Student: The target is the HTH-type transcriptional regulator PuuR from Roseovarius: MIGDRIKSLRRVRKLTLKQLADQVGISEGHMSKIENDKTQPSVGVLHKITQSLDVTIGLLFNEKNGHERPVSRAGERPVIDLDPVRRGTGIRLERIIPHSQDHILQCNIHIIEPGGSSEDHIQHVGEEVGYVLDGELDLFLDDDVYHLSKNDSFHFNSSRKHAYRNPGEAQTRILWANTPPTF

The starting binder is: SLAERLLERFATGAATDEQRRELSLFFYMATGGRPLAQRIMAEDAARAARILSEQFPDEFEYLARLVLQ

In silico complex, binder last:
């Protein structure tokens, strides 16, 4: 229950119940009910609690989100569908760096089936680097097209409009990092 | 589940304005307010809900309990 987590985090930070309640802008009684799971905070109150405790929302729900390990093992990393972030098809992402809003780097292996494509160009602040582990890649940067194969690499400013696809008949795998994270 | 019901409400356009506001703030907190995430939320709340449910499942389940009562 998140009430126990809030109480624990408050105590670690040496805050009294009153001090936290004051920082959040609610009564001591209301904060006590929240910590004892007698009431659920609104999303707005929850946001103020995370700001006061200087934690991410993920730390309230999953203790391991704040317990970082420097090594991840092959076969144990999460693989997600690209569709939630981009409108492309045939692409999955293997998370090399765990999802967290605390990181300044994002790194995934892009797993791209034959004909898989990001479809839409995106652009944002930052810097991209990638390395073709297997297969082929068409990289579209603004009006330019680059054709890459195994062991080729790329590097560009994220402000260039960029998209990609697998033009080949075999699965493509790209080690792709960027800063700052897009997610 | 409640999470599945909340996803369906966003997918079908049945989500209330309050549910959209709650999703928007929770998505902001979960994604750190990053520009791409903010654009997704502004343009496609159903997609934002799917992202939250898949990448932040415990958070989305909490949101579902809060807003579906």
């Amino acid at each position: 229950m998140i009430g126990d987590r809030i109480k624990s985090l408050r105590r670690v930070r040496k805050l009294t119940l009153k001090q936290l309640a004051d920082q959040v802008g609610i009564s001591e009684g209301h904060m006590s009910k929240i910590e004892n799971d007698k009431t659920q905070p609104s999303v707005g109150v929850l946001h103020k609690i995370t700001q006061s405790l200087d934690v991410t929302i993920g730390l309230l729900f999953n203790e391991k989100n704040g317990h970082e390990r420097p090594v991840s093992r092959a076969g144990e990393r999460p693989v997600i569908d690209l569709d939630p972030v981009r409108r492309g098809t045939g692409i999955r992402l293997e998370r090399i760096i765990p999802h967290s809003q605390d990181h300044i780097l994002q790194c995934n292996i892009h797993i791209i089936e034959p004909g898989g494509s990001s479809e839409d160009h995106i652009q944002h602040v930052g810097e991209e680097v990638g390395y073709v582990l297997d297969g082929e890649l068409d990289l579209f940067l603004d009006d330019d097209v680059y054709h890459l194969s195994k062991n080729d690499s790329f590097h560009f400013n994220s402000s260039r409009k960029h998209a990609y696809r697998n033009p080949g008949e075999a699965q493509t795998r790209i080690l792709w990092a960027n800063t700052p994270p897009t997610f | 589940s409640l999470a599945e019901r909340l996803l369906e409400r966003f997918a079908t356009g049945a989500a209330t304005d309050e549910q959209r506001r709650e999703l928007s703030l929770f998505f902001y907190m979960a994604t750190g307010g990053r520009p791409l995430a903010q654009r997704i939320m502004a343009e496609d709340a159903a997609r934002a809900a799917r992202i939250l449910s898949e990448q932040f499942p415990d958070e989305f389940e909490y949101l579902a309990r809060l807003v579906l009562q």

Tutor: Every structure and every verdict on binding here comes from computation, not measurement.

Student: What happens with binder substitutions M to Y at position 29, R to N at 34 and R to E at 47?

Tutor: The mutant is far less likely to bind, by the model. M29 in helix 2 lies against target H47 and I57, loop residue R34 against target P181 to F183, and R47 in helix 4 hydrogen-bonds to the target's V85 and R86 backbone. The mutant has no reliable placement, so I cannot single out a cause.

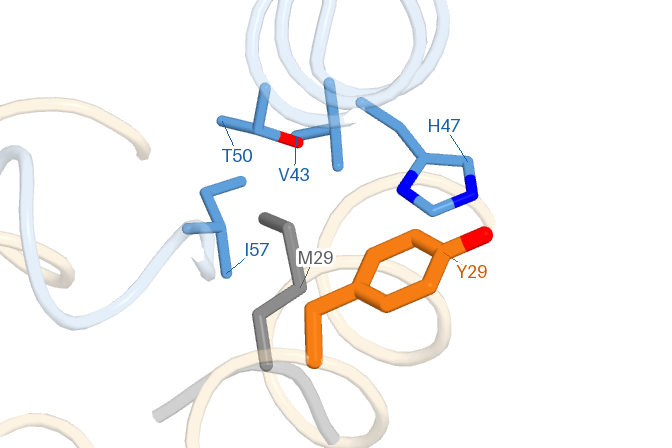
M to Y at position 29 near target V43, H47, T50 and I57, with the old side chain gray, the new one orange and target residues blue. Here and below, any dashes link polar atoms that lie close in one sampled model; the discussion ignores those that don't recur across predictions.

Student: And E to I at position 59?

Tutor: The model rates it less likely to bind. In helix 5, E59 touches target F61. Isoleucine adds contact with target I57 and a backbone hydrogen bond to target E63, but binder F26 loses target F61 and binder Y62 loses target I2. The branched side chain may unsettle its neighbors.

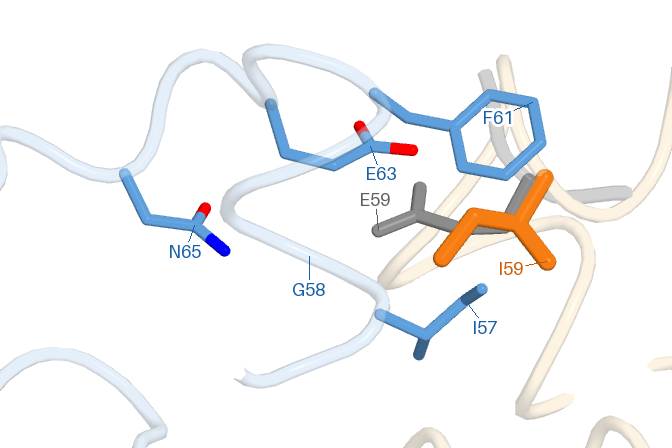
E to I at position 59, beside target I57, F61 and E63.

Student: What about R to L at position 47, I to F at 51 and Y to D at 62?

Tutor: Predicted binding becomes far less likely, with no dependable pose. Leucine cannot make R47's side-chain hydrogen bonds, phenylalanine may crowd I51's place against target P84 and F183, and aspartate removes the ring that meets target I2, L46 and F61. Any could be responsible.

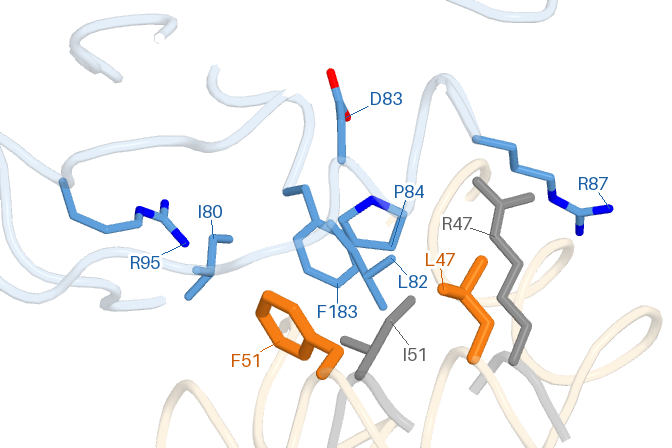
R to L at position 47 and I to F at 51, near target P84, R87 and F183.

Student: How does E to Q at position 59 fare?

Tutor: It is more likely to bind, by the model, and becomes the working design. Glutamine keeps the contact with target F61 and hydrogen-bonds to target E63. A neutral amide probably suits that acidic neighbor better than glutamate does. Isoleucine also removed the charge, so shape and polarity seem to matter too.

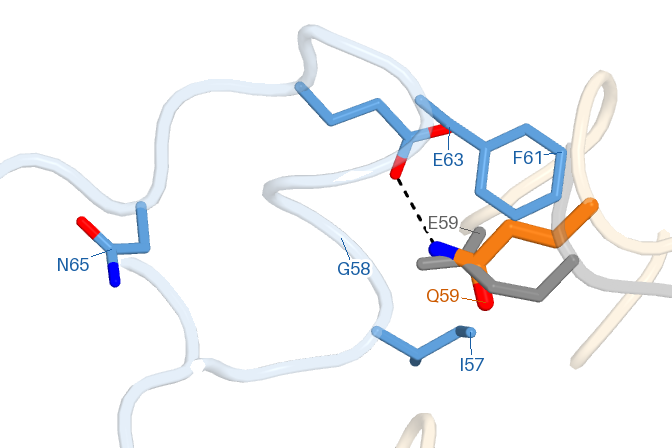
E to Q at position 59, beside target F61 and E63.

Student: And Q to L at position 55?

Tutor: The model finds this more likely to bind, so L55 joins Q59 in the working design. From helix 4, glutamine only grazes target I80. Leucine settles against target I80, P84 and F183, and binder E54 also reaches I80. A nonpolar side chain plausibly fits this greasy patch better.

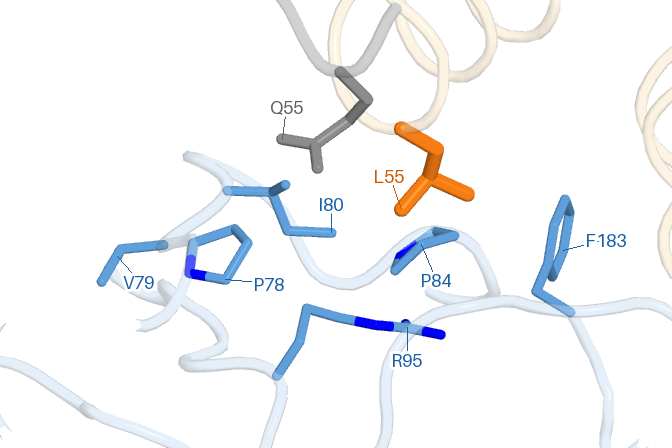
Q to L at position 55, among target I80, P84 and F183.

Student: What does R to M at position 34 do?

Tutor: Predicted binding is about as likely as before, so R34 stays. Methionine keeps target P181 and trades F183 for T182, while binder R47 and Y62 shed some contacts. The positive charge appears dispensable here.

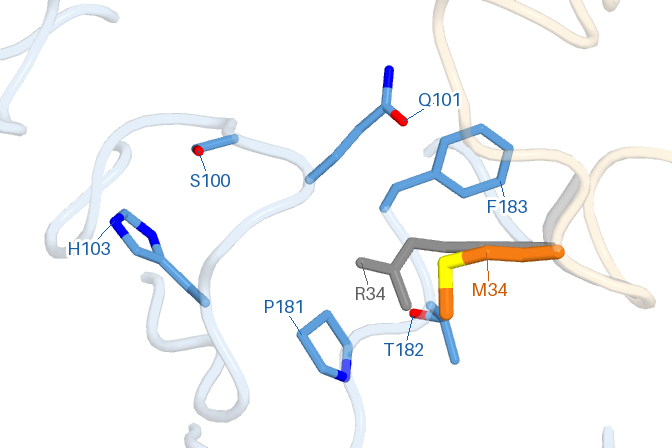
R to M at position 34, near target P181, T182 and F183.

Student: And A to I at position 30?

Tutor: The modeled chance of binding hardly moves, and alanine stays. A30 in helix 2 makes a backbone hydrogen bond to target Q101. Isoleucine exchanges that for contact with target I57. Binder M29 gains target L46 while binder F26 loses target F61, so gains and losses may cancel.

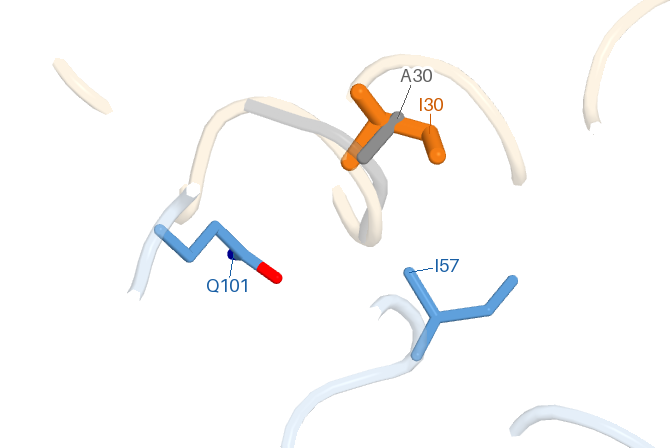
A to I at position 30, with target I57 and Q101.

Student: Suppose we combine A to R at position 30, R to Y at 50 and Q to R at 59?

Tutor: By the model, that is far less likely to bind. Beforehand, A30 bonds to target Q101, R50 touches target L82, and Q59 meets target I57 and F61. Afterward, no pose is trustworthy. Arginine might be awkward near nonpolar I57, but these substitutions cannot be separated.

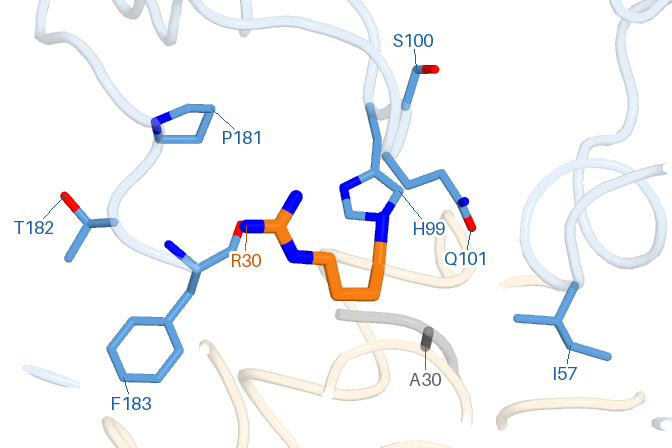
A to R at position 30, near target I57, H99 and Q101.

Student: What about I to G at position 40?

Tutor: This mutant is predicted to be far less likely to bind. I40 in helix 3 rests against target F183, and with glycine the binder finds no convincing placement. Glycine removes the nonpolar side chain and tends to loosen helices, so both the contact and the fold may suffer.

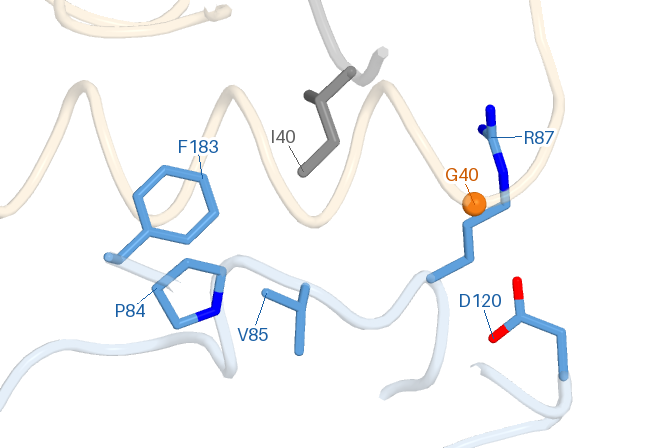
I to G at position 40, overlaid on the earlier design's pose, near target P84, V85 and F183.

Student: And A to Y at position 30, I to T at 40 and F to M at 56?

Tutor: Binding is far less likely, by the model. Y30 shifts from target Q101 to H99, which loop residue 56 no longer holds. T40 leaves target F183 for a hydrogen bond to the target's P84 backbone, and binder F27, T31 and I51 lose F183 too. Losing that cluster probably matters, whichever substitution causes it.

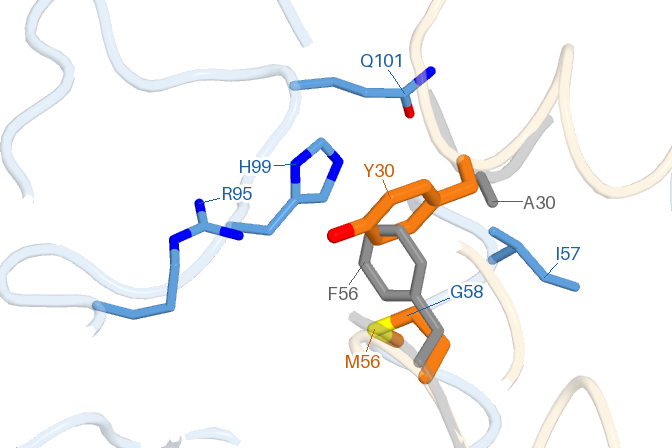
A to Y at position 30 and F to M at 56, near target H99 and Q101.

Student: How about L to A at position 2, R to E at 5 and L to E at 36?

Tutor: The mutant is more likely to bind, by the model, and all three enter the working design. Positions 2 and 5 in helix 1 have no lasting target contact before or after. In helix 3, E36 touches target V85 and T182 just as leucine did, and a few contacts elsewhere disappear. The contacts do not explain the gain, and no single substitution earns the credit.

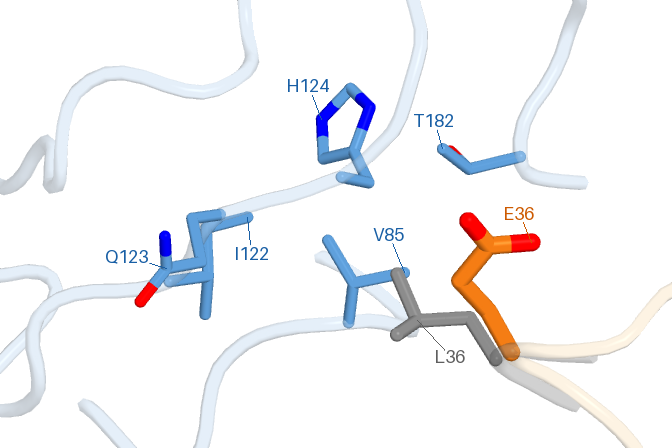
L to E at position 36, beside target V85 and T182.

Student: What of F to K at position 27, A to M at 30 and V to I at 67?

Tutor: The model makes binding far less likely. F27 in helix 2 lies against target F183, a contact that lysine drops and binder T31 also loses. M30 reaches target I57, and I67 only brushes target V43. Losing the aromatic pairing could be costly, though it is not isolated here.

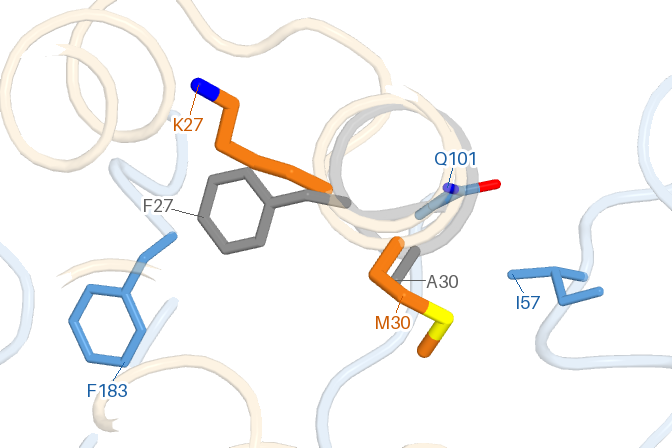
A to M at position 30 and F to K at 27, with target I57, Q101 and F183.

Student: And A to M at position 30 alone?

Tutor: It is less likely to bind, by the model, though the drop is smaller than with its two companions. Methionine keeps the backbone bond to target Q101, adds another to target H99 and touches target I57. Those contacts do not account for the decline, and since isoleucine was tolerated, bulk alone cannot either.

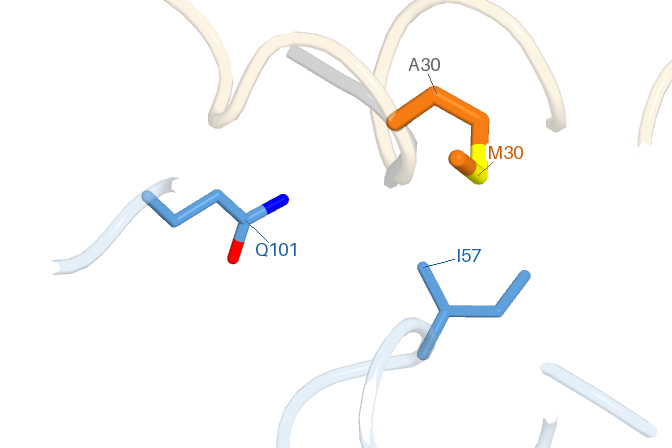
A to M at position 30, with target I57 and Q101.

Student: What about E to V at position 22, Y to Q at 28 and R to Q at 47?

Tutor: Predicted binding is far less likely, and no credible pose emerges. E22 touches target V43, Y28 has no stable target contact, and R47 hydrogen-bonds to the backbone of target D83, P84 and R86. The shorter glutamine may not span that loop. Every mutant replacing R47 has fared badly, but always with other substitutions present.

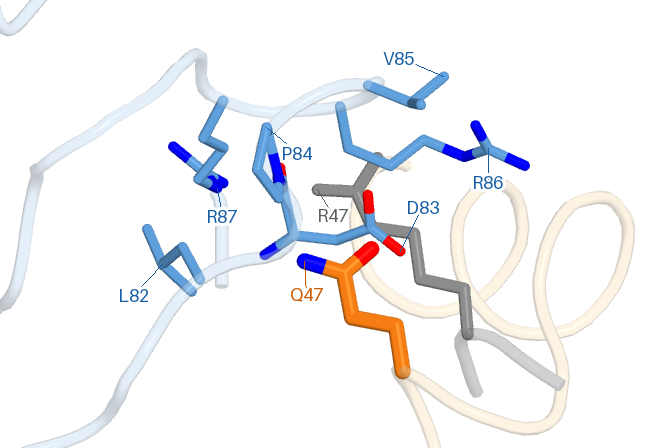
R to Q at position 47, beside the target loop from L82 to R87.

Student: And L to K at position 66?

Tutor: The model judges it less likely to bind. L66 in helix 5 sits against target S42, whereas lysine hydrogen-bonds to the target's Q40 backbone. Binder F26 and Y62 gain target L46, but binder R50 loses target L82. An exposed hydrogen bond may be poor compensation for leucine's fit.

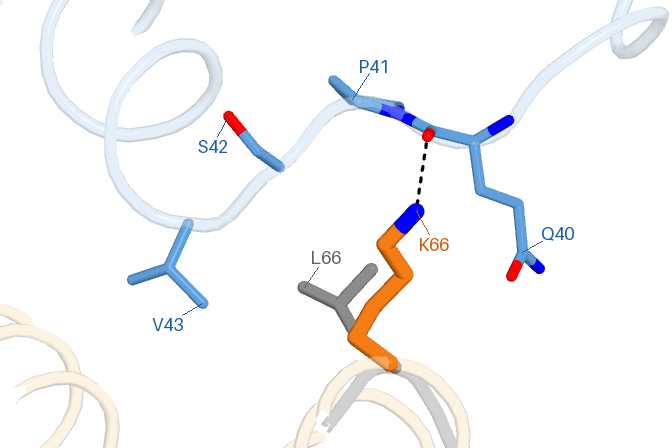
L to K at position 66, near target Q40 and S42.

Student: How does F to M at position 26 fare?

Tutor: It is about equally likely to bind, by the model, so F26 stays. The ring touches target V43, I57 and F61, while methionine keeps only V43. Binder Q59 picks up target I57 and binder Y62 target L46, perhaps compensating.

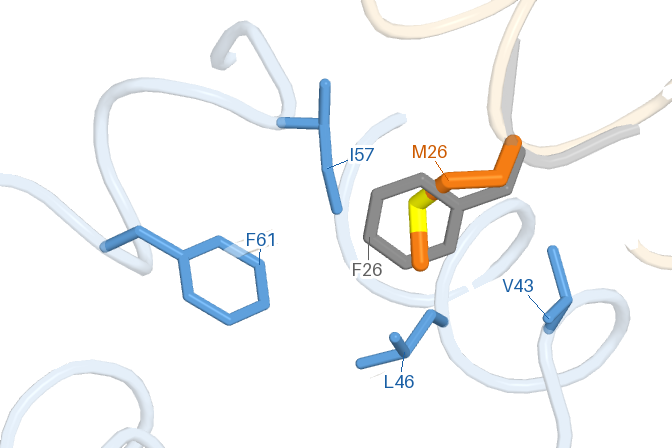
F to M at position 26, near target V43, L46, I57 and F61.

Student: Which design is best overall?

Tutor: The one carrying A2, E5, E36, L55 and Q59, which the model finds far more likely to bind than the start, with a confidently predicted interface: SAAEELLERFATGAATDEQRRELSLFFYMATGGRPEAQRIMAEDAARAARILSELFPDQFEYLARLVLQ

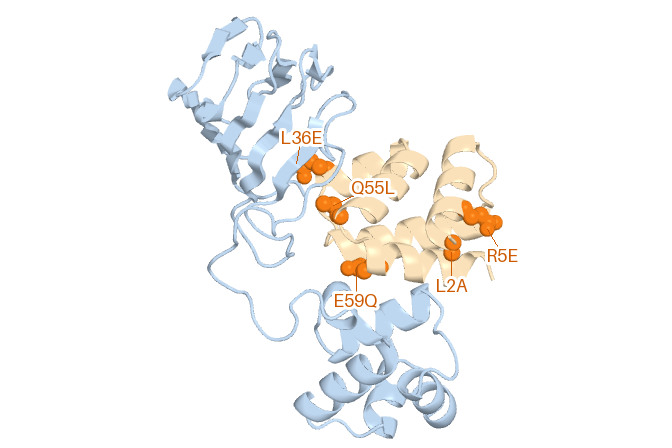
The final complex, with the target pale blue, the binder pale orange and side chains that differ from the start as orange spheres.

Student: So what does this target want from a binder?

Tutor: The predictions favor covering two largely nonpolar patches. Around target I80, P84 and F183, they favor hydrophobic side chains at binder positions 27, 40, 51 and 55, with the clearest evidence for I40 and L55. Across target V43, H47, I57 and F61, binder L25, F26, M29 and Y62 supply the cover, and methionine can stand in at 26.

At the edges, they favor a neutral amide at binder position 59 beside target E63, leucine at 66 and, less certainly, arginine at 47 along the target's D83 to R86 backbone. They disfavor glycine at 40, methionine at 30, isoleucine at 59, lysine at 66 and combinations that pull the binder off target F183. Extra contacts alone do not reliably improve predicted binding.